# Tuning a minibinder against a bacterial SH3 domain-containing protein

The target is an SH3 domain-containing protein from Pseudomonadota. Its binding site lies near the C-terminal end of the sequence shown, along a strand and the neighboring loops.

Target sequence: MRASPHLLMMLVCILGITAPADARSTGAMLDACARVGKSFFREGQARTEMKYNGQRVDGTHAINGDIFLETRKESFACSFDRGGGRMVEFFAEGRLQNAYLPGGGADASGGDMVRVPDVGAGDVLNVRSGPGTNYRILGALGNGDSVYRLRCKGQGRSRWCEIEMRSDMRERGWVNARYLREGAAVQQPSPPPAGQGGTSTERVRFKPGTSGAELSGSLMPGESRRYLLRASNGQDLRARLDAGGPDLYYQIFNPDGSFLLEQVGAAQAYRGQLWQSGDHVVEVINRGNRPRSYQIRLRVR

Starting minibinder, 77 residues: MNISISFGNYDIKEQLKEIQNSKDQVKLVFQAKDSDKEVIISFKKNAEKPQVKPFTIDGKKYRAKSEPSGRITITEL

The predicted pose of the binder on its target:
Amino acid sequence: MRASPHLLMMLVCILGITAPADARSTGAMLDACARVGKSFFREGQARTEMKYNGQRVDGTHAINGDIFLETRKESFACSFDRGGGRMVEFFAEGRLQNAYLPGGGADASGGDMVRVPDVGAGDVLNVRSGPGTNYRILGALGNGDSVYRLRCKGQGRSRWCEIEMRSDMRERGWVNARYLREGAAVQQPSPPPAGQGGTSTERVRFKPGTSGAELSGSLMPGESRRYLLRASNGQDLRARLDAGGPDLYYQIFNPDGSFLLEQVGAAQAYRGQLWQSGDHVVEVINRGNRPRSYQIRLRVR
Amino acid sequence: MNISISFGNYDIKEQLKEIQNSKDQVKLVFQAKDSDKEVIISFKKNAEKPQVKPFTIDGKKYRAKSEPSGRITITEL
Repeated sequence: MRASPHLLMMLVCILGITAPADARSTGAMLDACARVGKSFFREGQARTEMKYNGQRVDGTHAINGDIFLETRKESFACSFDRGGGRMVEFFAEGRLQNAYLPGGGADASGGDMVRVPDVGAGDVLNVRSGPGTNYRILGALGNGDSVYRLRCKGQGRSRWCEIEMRSDMRERGWVNARYLREGAAVQQPSPPPAGQGGTSTERVRFKPGTSGAELSGSLMPGESRRYLLRASNGQDLRARLDAGGPDLYYQIFNPDGSFLLEQVGAAQAYRGQLWQSGDHVVEVINRGNRPRSYQIRLRVR
Repeated sequence: MNISISFGNYDIKEQLKEIQNSKDQVKLVFQAKDSDKEVIISFKKNAEKPQVKPFTIDGKKYRAKSEPSGRITITEL
């Protein structure tokens, strides 16, 4: 018997505690599982067939689904907590896909959106290749950055979480969980969006008798700097970006505005032939949330 | 030709040191972590079908796949 019938009887809620809520939760679980399946397979209009398989001994609810794609059928499964209100497992493509659980980031990656709290001005939160300070640093996050939290390992001060960055590259890495804050999707003042920050343009002029230049710059978050390089079809372009941090990127455009090289990081030097005559554009972009300085070496021969 | 590169994990991203875009091919130059050894993966330009090339560096196996569009994906095997 449920507790305290006098509260439930007074509100006529005694009927709502046991049977009606459980019956509605079954249908809600089927619908939620179908939505996650459609999102995972990127087919929001696909037909699904869902089956409720009952409640396990541990109280969790088992749900299976099939999604019908243009030329194939794919299977998936969900588990919900005892009350049926929270999906606790999502299984697809032969493995657990808990990054796609709803409740904090399901709109893009299926993970919870969390933020990096105040790590101090000028300080960064290192993003590592694994769950520990003994793993390589892959990148960095600044104050107020939002990421998707995918999964966590360990406890206490040794708890680390795999996160997915909100950058176009959607890179993944590990951070110590002590630096993450939970909450509803927190709208914070964002750094300027990529491409909405100021863009400055500089024409590169080589000294007489030379074919290269080394240039310095500083970019606030979201800013970019365009370097115009006059060059002819058949010449060779070399570019090397030496960045003060991991969140600087560059790209190269042909004179007609088409890409020669889509955005890459500073670790990748570029060398290539040019196929158009005119002003080529090498654009350095700060996609991070911190000011960054850099040097760039450009050569046209 | 437009070149776009995607990585399946962060370790190999830092080992790609140079992208060479010549008339007939695109070369990717990977540097081993603890030696002067380089691994060079080359793709023909203007191919009609995807090109797939496995390689090994630092004892790890990878696959480089080049699509006709110029998109290249590096994944660990």

The binder's second strand pairs with the target's backbone at A269, R271 and Q273, while its N-terminus lies along target L260 to E262. All structures and outcomes here are computed rather than measured. Every mutation is in the binder, and each mutant is built on and compared with the best design so far.

## K45L

K45, in a binder loop, only grazes target W275. With K45L, the binder is predicted to grip the target worse, so lysine stays. Leucine makes equally little contact. The pose shifts, bringing binder M1 against W275 and giving binder K23 a backbone hydrogen bond to target Q273, but these additions don't explain the loss.

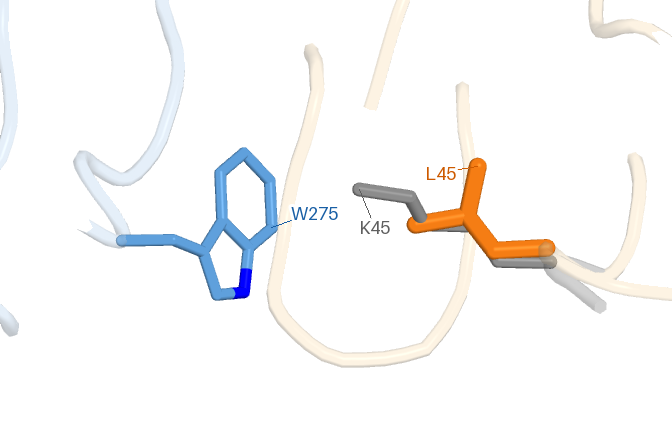
K45L beside target W275, with the old side chain gray, the new one orange and target residues blue. Throughout, dashed lines are the polar contacts of just the one model drawn; some don't hold up in repeat predictions, and the text doesn't count them.

## L16Y

L16, in the loop before the binder's second strand, packs against target Q268 and forms a backbone hydrogen bond with it. The modelled L16Y mutant seems a far weaker binder and is dropped. No reliable pose emerges, though one possibility is that the ring is too bulky here.

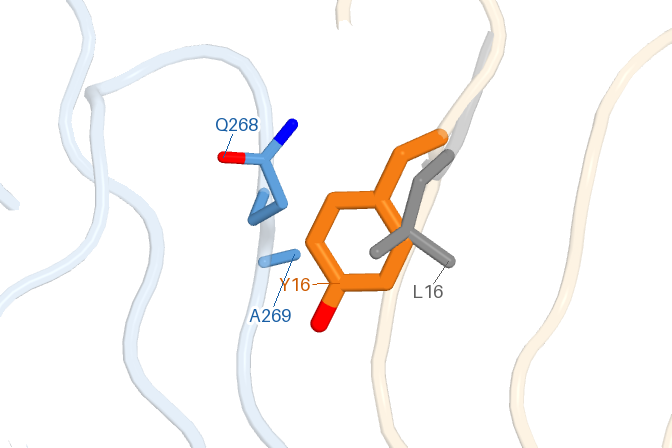
L16Y with target Q268 and A269.

## N2R

N2, in the N-terminal loop, hydrogen-bonds to target E262 and rests against it. The predicted outcome of N2R is a gain of affinity, and it is carried forward. In a shifted pose, arginine forms a salt bridge with E262 and also packs against target F259. A long, positive side chain probably suits this pairing of an acid and an aromatic ring.

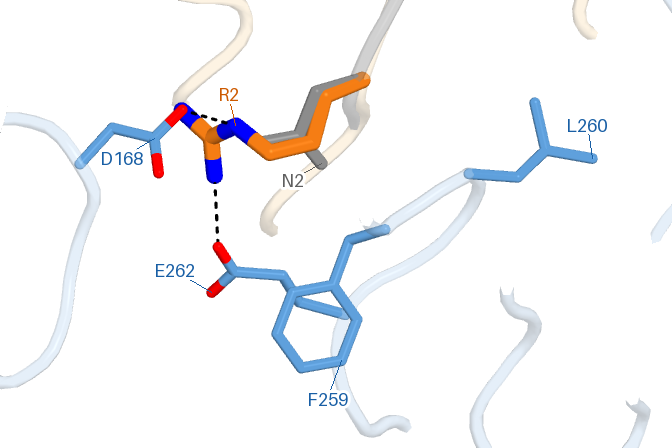
N2R with target F259, L260 and E262.

## K45R

K45 sits at the fringe of target W275. K45R appears to improve predicted binding and joins N2R in the best design so far. The pose adjusts, and arginine packs against the tryptophan. Its flat, charged tip is well suited to aromatic rings, which may give it a hold that lysine and the shorter leucine lack.

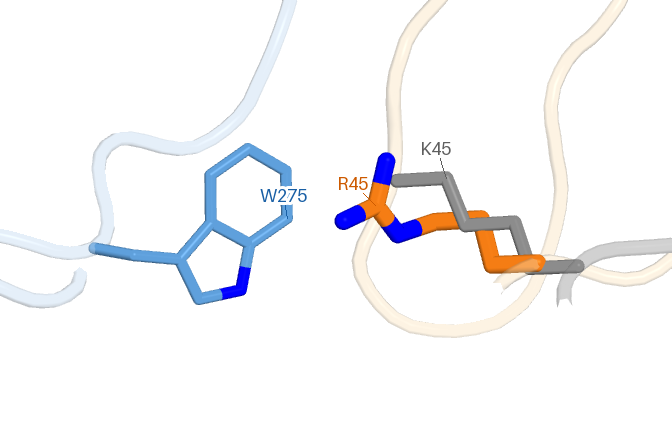
K45R beside target W275.

## M1L + I19L

Binder M1 now rests on target W275. I19, in the second strand, packs against target Q268 and Y270 and pairs with the backbone of A269 and R271. With M1L + I19L, the binder is expected to grip far worse, and neither mutation is kept. The model finds no dependable pose. Both swaps preserve hydrophobicity, so shape may matter, but their effects can't be separated.

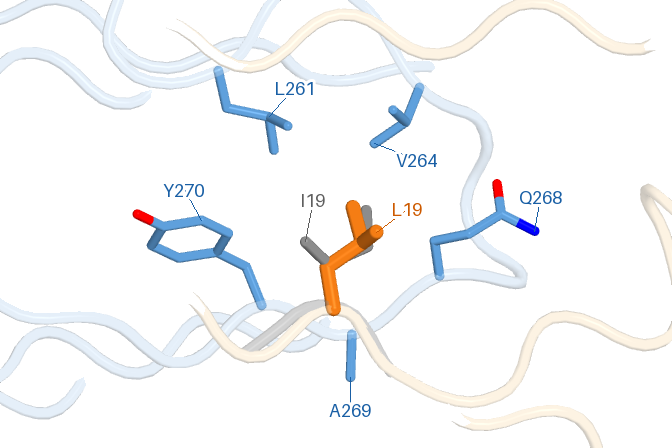
I19L with target L261, V264, Q268, A269 and Y270.

## N21V

N21, further along that strand, hydrogen-bonds to target Y270, packs against Y270 and W275, and pairs with the backbone of R271 and Q273. Modelled with the target, N21V seems about as strong a binder, so asparagine stays. The pose shifts, and valine gives up the Y270 hydrogen bond and W275 contact while keeping the backbone pairing and Y270 packing. Those may be what counts, or valine's liking for strands may offset the losses.

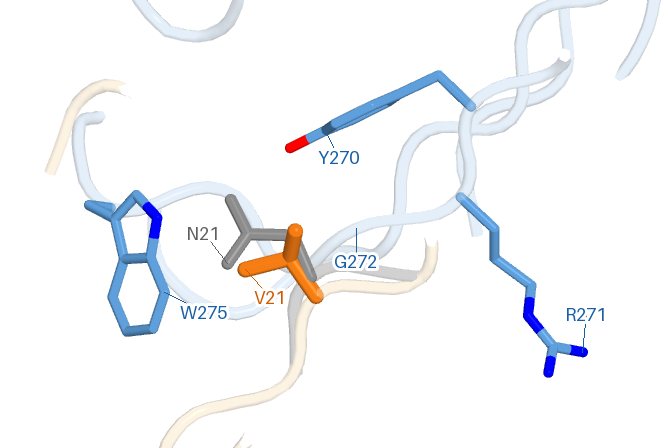
N21V with target Y270, R271, G272 and W275.

## R2Y

R2 packs against target F259 and E262, forming a salt bridge with the latter. The prediction for R2Y is a loss of affinity, and arginine remains. Tyrosine keeps that packing in a shifted pose and adds target L260, but it cannot form the salt bridge. Charge pairing seems worth more here than extra contact.

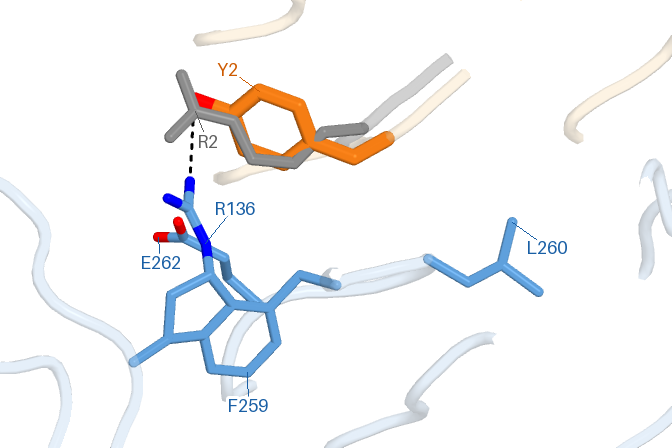
R2Y with target R136, F259, L260 and E262.

## L16K

L16 meets target Q268 through packing and a backbone hydrogen bond. L16K appears to impair predicted binding severely and is set aside. Lysine loses that hold and ends up near target R240, where like charges probably repel.

The interface rearranges too. Binder K13 loses its backbone hydrogen bond to Q268, and R45 leaves W275. Binder F7 and K17 move against Q268, and K17 pairs with target A267, apparently without making up the difference.

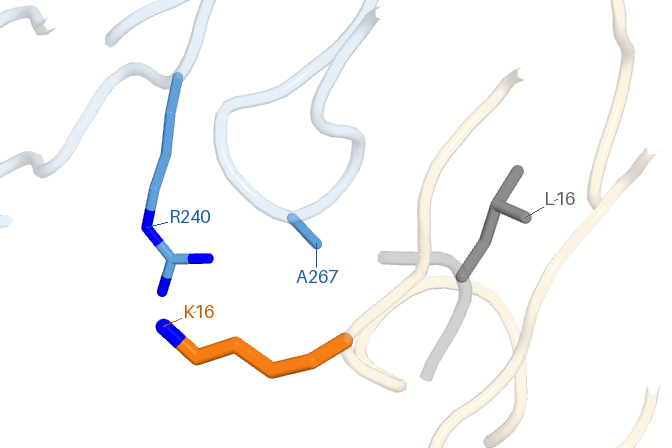
L16K with target R240 and A267.

## K17S

K17 begins the second strand, pairing with the backbone of target A269. With K17S, the predicted grip is about the same, and lysine is retained. Serine preserves the pairing despite a shift in pose, suggesting that this position works mainly through its backbone.

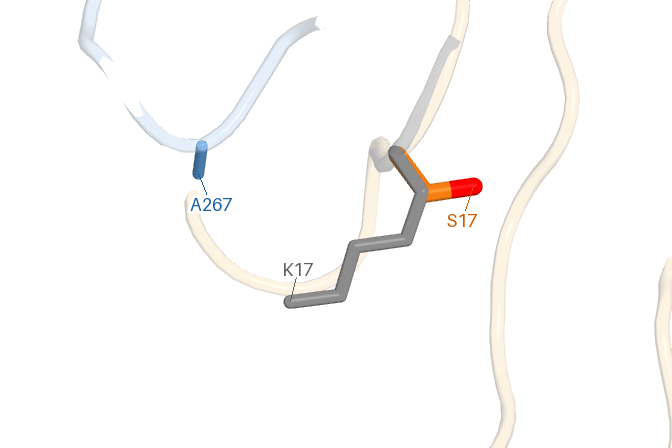
K17S near target A267.

## L16F + R45Y

Binder L16 sits against target Q268, and R45 against target W275. The modelled L16F + R45Y mutant looks like a much weaker binder and is discarded. It yields no trustworthy pose. A ring at position 16 recalls L16Y, but replacing R45 could also contribute.

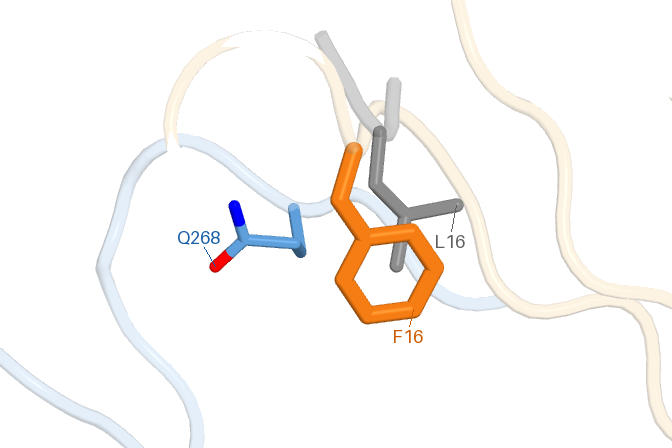
L16F beside target Q268.

## I19V

The I19 side chain lies against target Q268 and Y270. I19V brings a predicted loss of affinity, so isoleucine stays. In the shifted pose, valine keeps the backbone pairing and Y270 contact but no longer packs against Q268. Being one carbon shorter, it probably cannot span both.

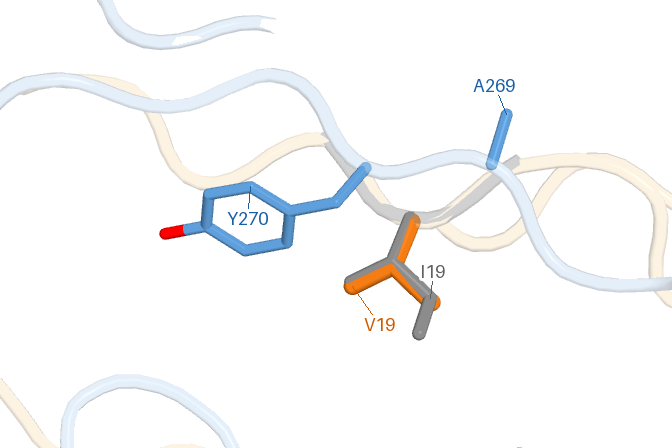
I19V with target A269 and Y270.

## L16V + E18D

L16 contacts target Q268, while E18, in the second strand, packs against target A269. L16V + E18D appears to weaken predicted binding greatly and is not adopted. Both side chains get shorter, but without a credible pose, this mutant cannot show whether either change matters more.

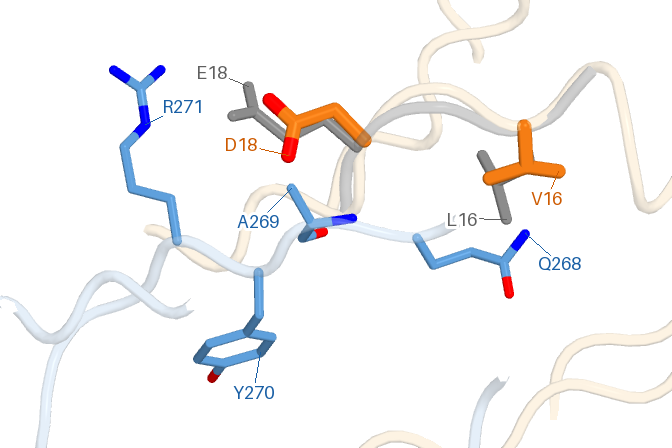
L16V + E18D with target Q268, A269, Y270 and R271.

## L16V

Here only L16 changes, with its packing and backbone hydrogen bond to target Q268 at stake. With L16V, the binder is predicted to grip far worse, and leucine is kept. Valine still touches Q268, but the pose moves and the hydrogen bond disappears. Branching next to the backbone may distort the loop. This mutation alone could account for the previous result, leaving the effect of E18D unknown.

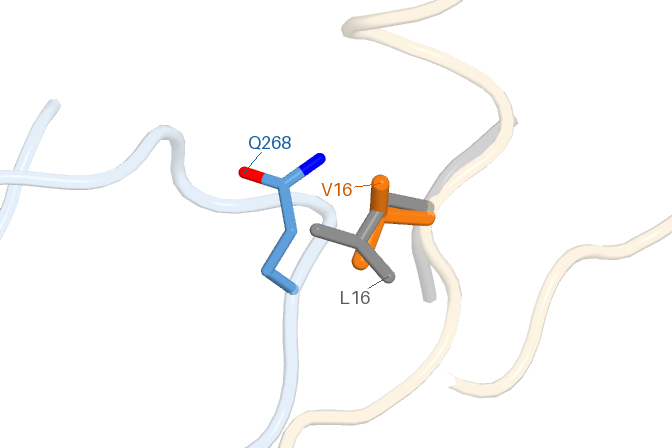
L16V beside target Q268.

## R2F + I3Q

R2 forms its salt bridge with target E262 and lies against F259. Its loop neighbor I3 packs against target L261 and pairs with the backbone of L260 and E262. The modelled R2F + I3Q mutant seems a far weaker binder, and both mutations are dropped. No convincing pose appears. Phenylalanine cannot make the salt bridge, and polar glutamine is probably a poor partner for L261, so either change could be responsible.

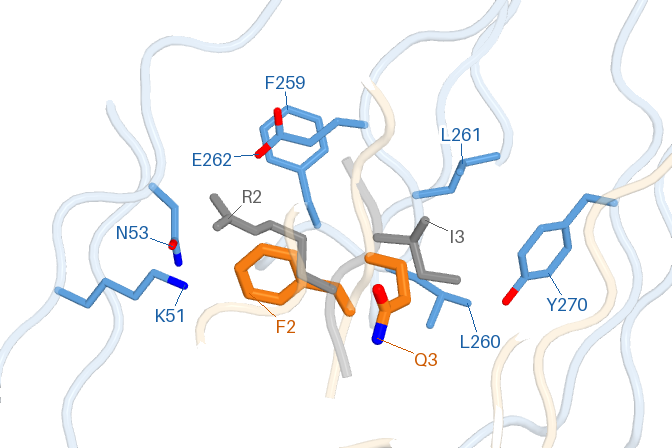
R2F + I3Q with target F259, L260, L261, E262 and Y270.

## E14Y + S66M

E14, in the binder's first helix, only brushes target A267, and S66, in its sixth strand, has no lasting target contact. The predicted outcome of E14Y + S66M is a gain of affinity, and both mutations are kept. The pose shifts and tyrosine packs against A267, while methionine makes no consistent contact. A ring covering the small, nonpolar alanine is a plausible explanation, but neither mutation is tested alone.

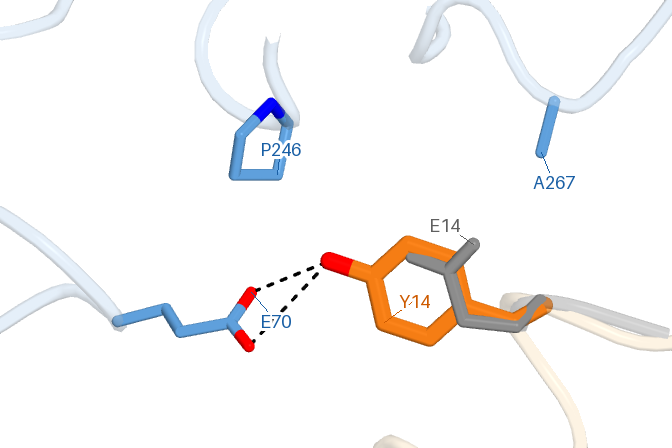
E14Y with target E70, P246 and A267.

## The final design

The best design overall carries N2R + E14Y + K45R + S66M. It is predicted to bind far better than the starting design, with a confidently modelled interface.

Final sequence: MRISISFGNYDIKYQLKEIQNSKDQVKLVFQAKDSDKEVIISFKRNAEKPQVKPFTIDGKKYRAKMEPSGRITITEL

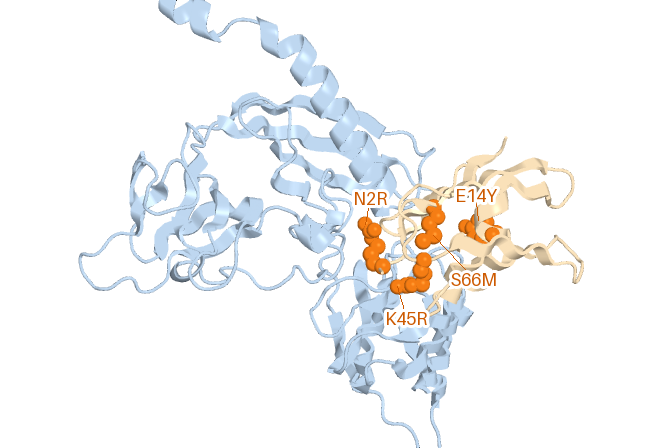
The final complex, with the target pale blue, the binder pale orange and the side chains that differ from the start as orange spheres.

## What this target wants

The predictions favor a binder that pairs its backbone with target A269, R271 and Q273, and with L260 and E262. Along the binder's second strand, position 17 tolerates serine and position 21 valine, both preserving that pairing.

Fit around target Q268 looks much stricter. Leucine is favored at binder position 16, where tyrosine, lysine and valine each bring a large predicted loss. At position 19, isoleucine reaches both Q268 and Y270 and is preferred to valine.

Arginine is favored at binder position 2, pairing with target E262 beside F259, and at position 45, against target W275. Isoleucine at position 3, on target L261, and tyrosine at position 14, over target A267, are worth keeping, though neither is tested in isolation. The predictions argue against giving up the E262 salt bridge, shortening I19, putting leucine at position 45 or bringing a positive charge near target R240.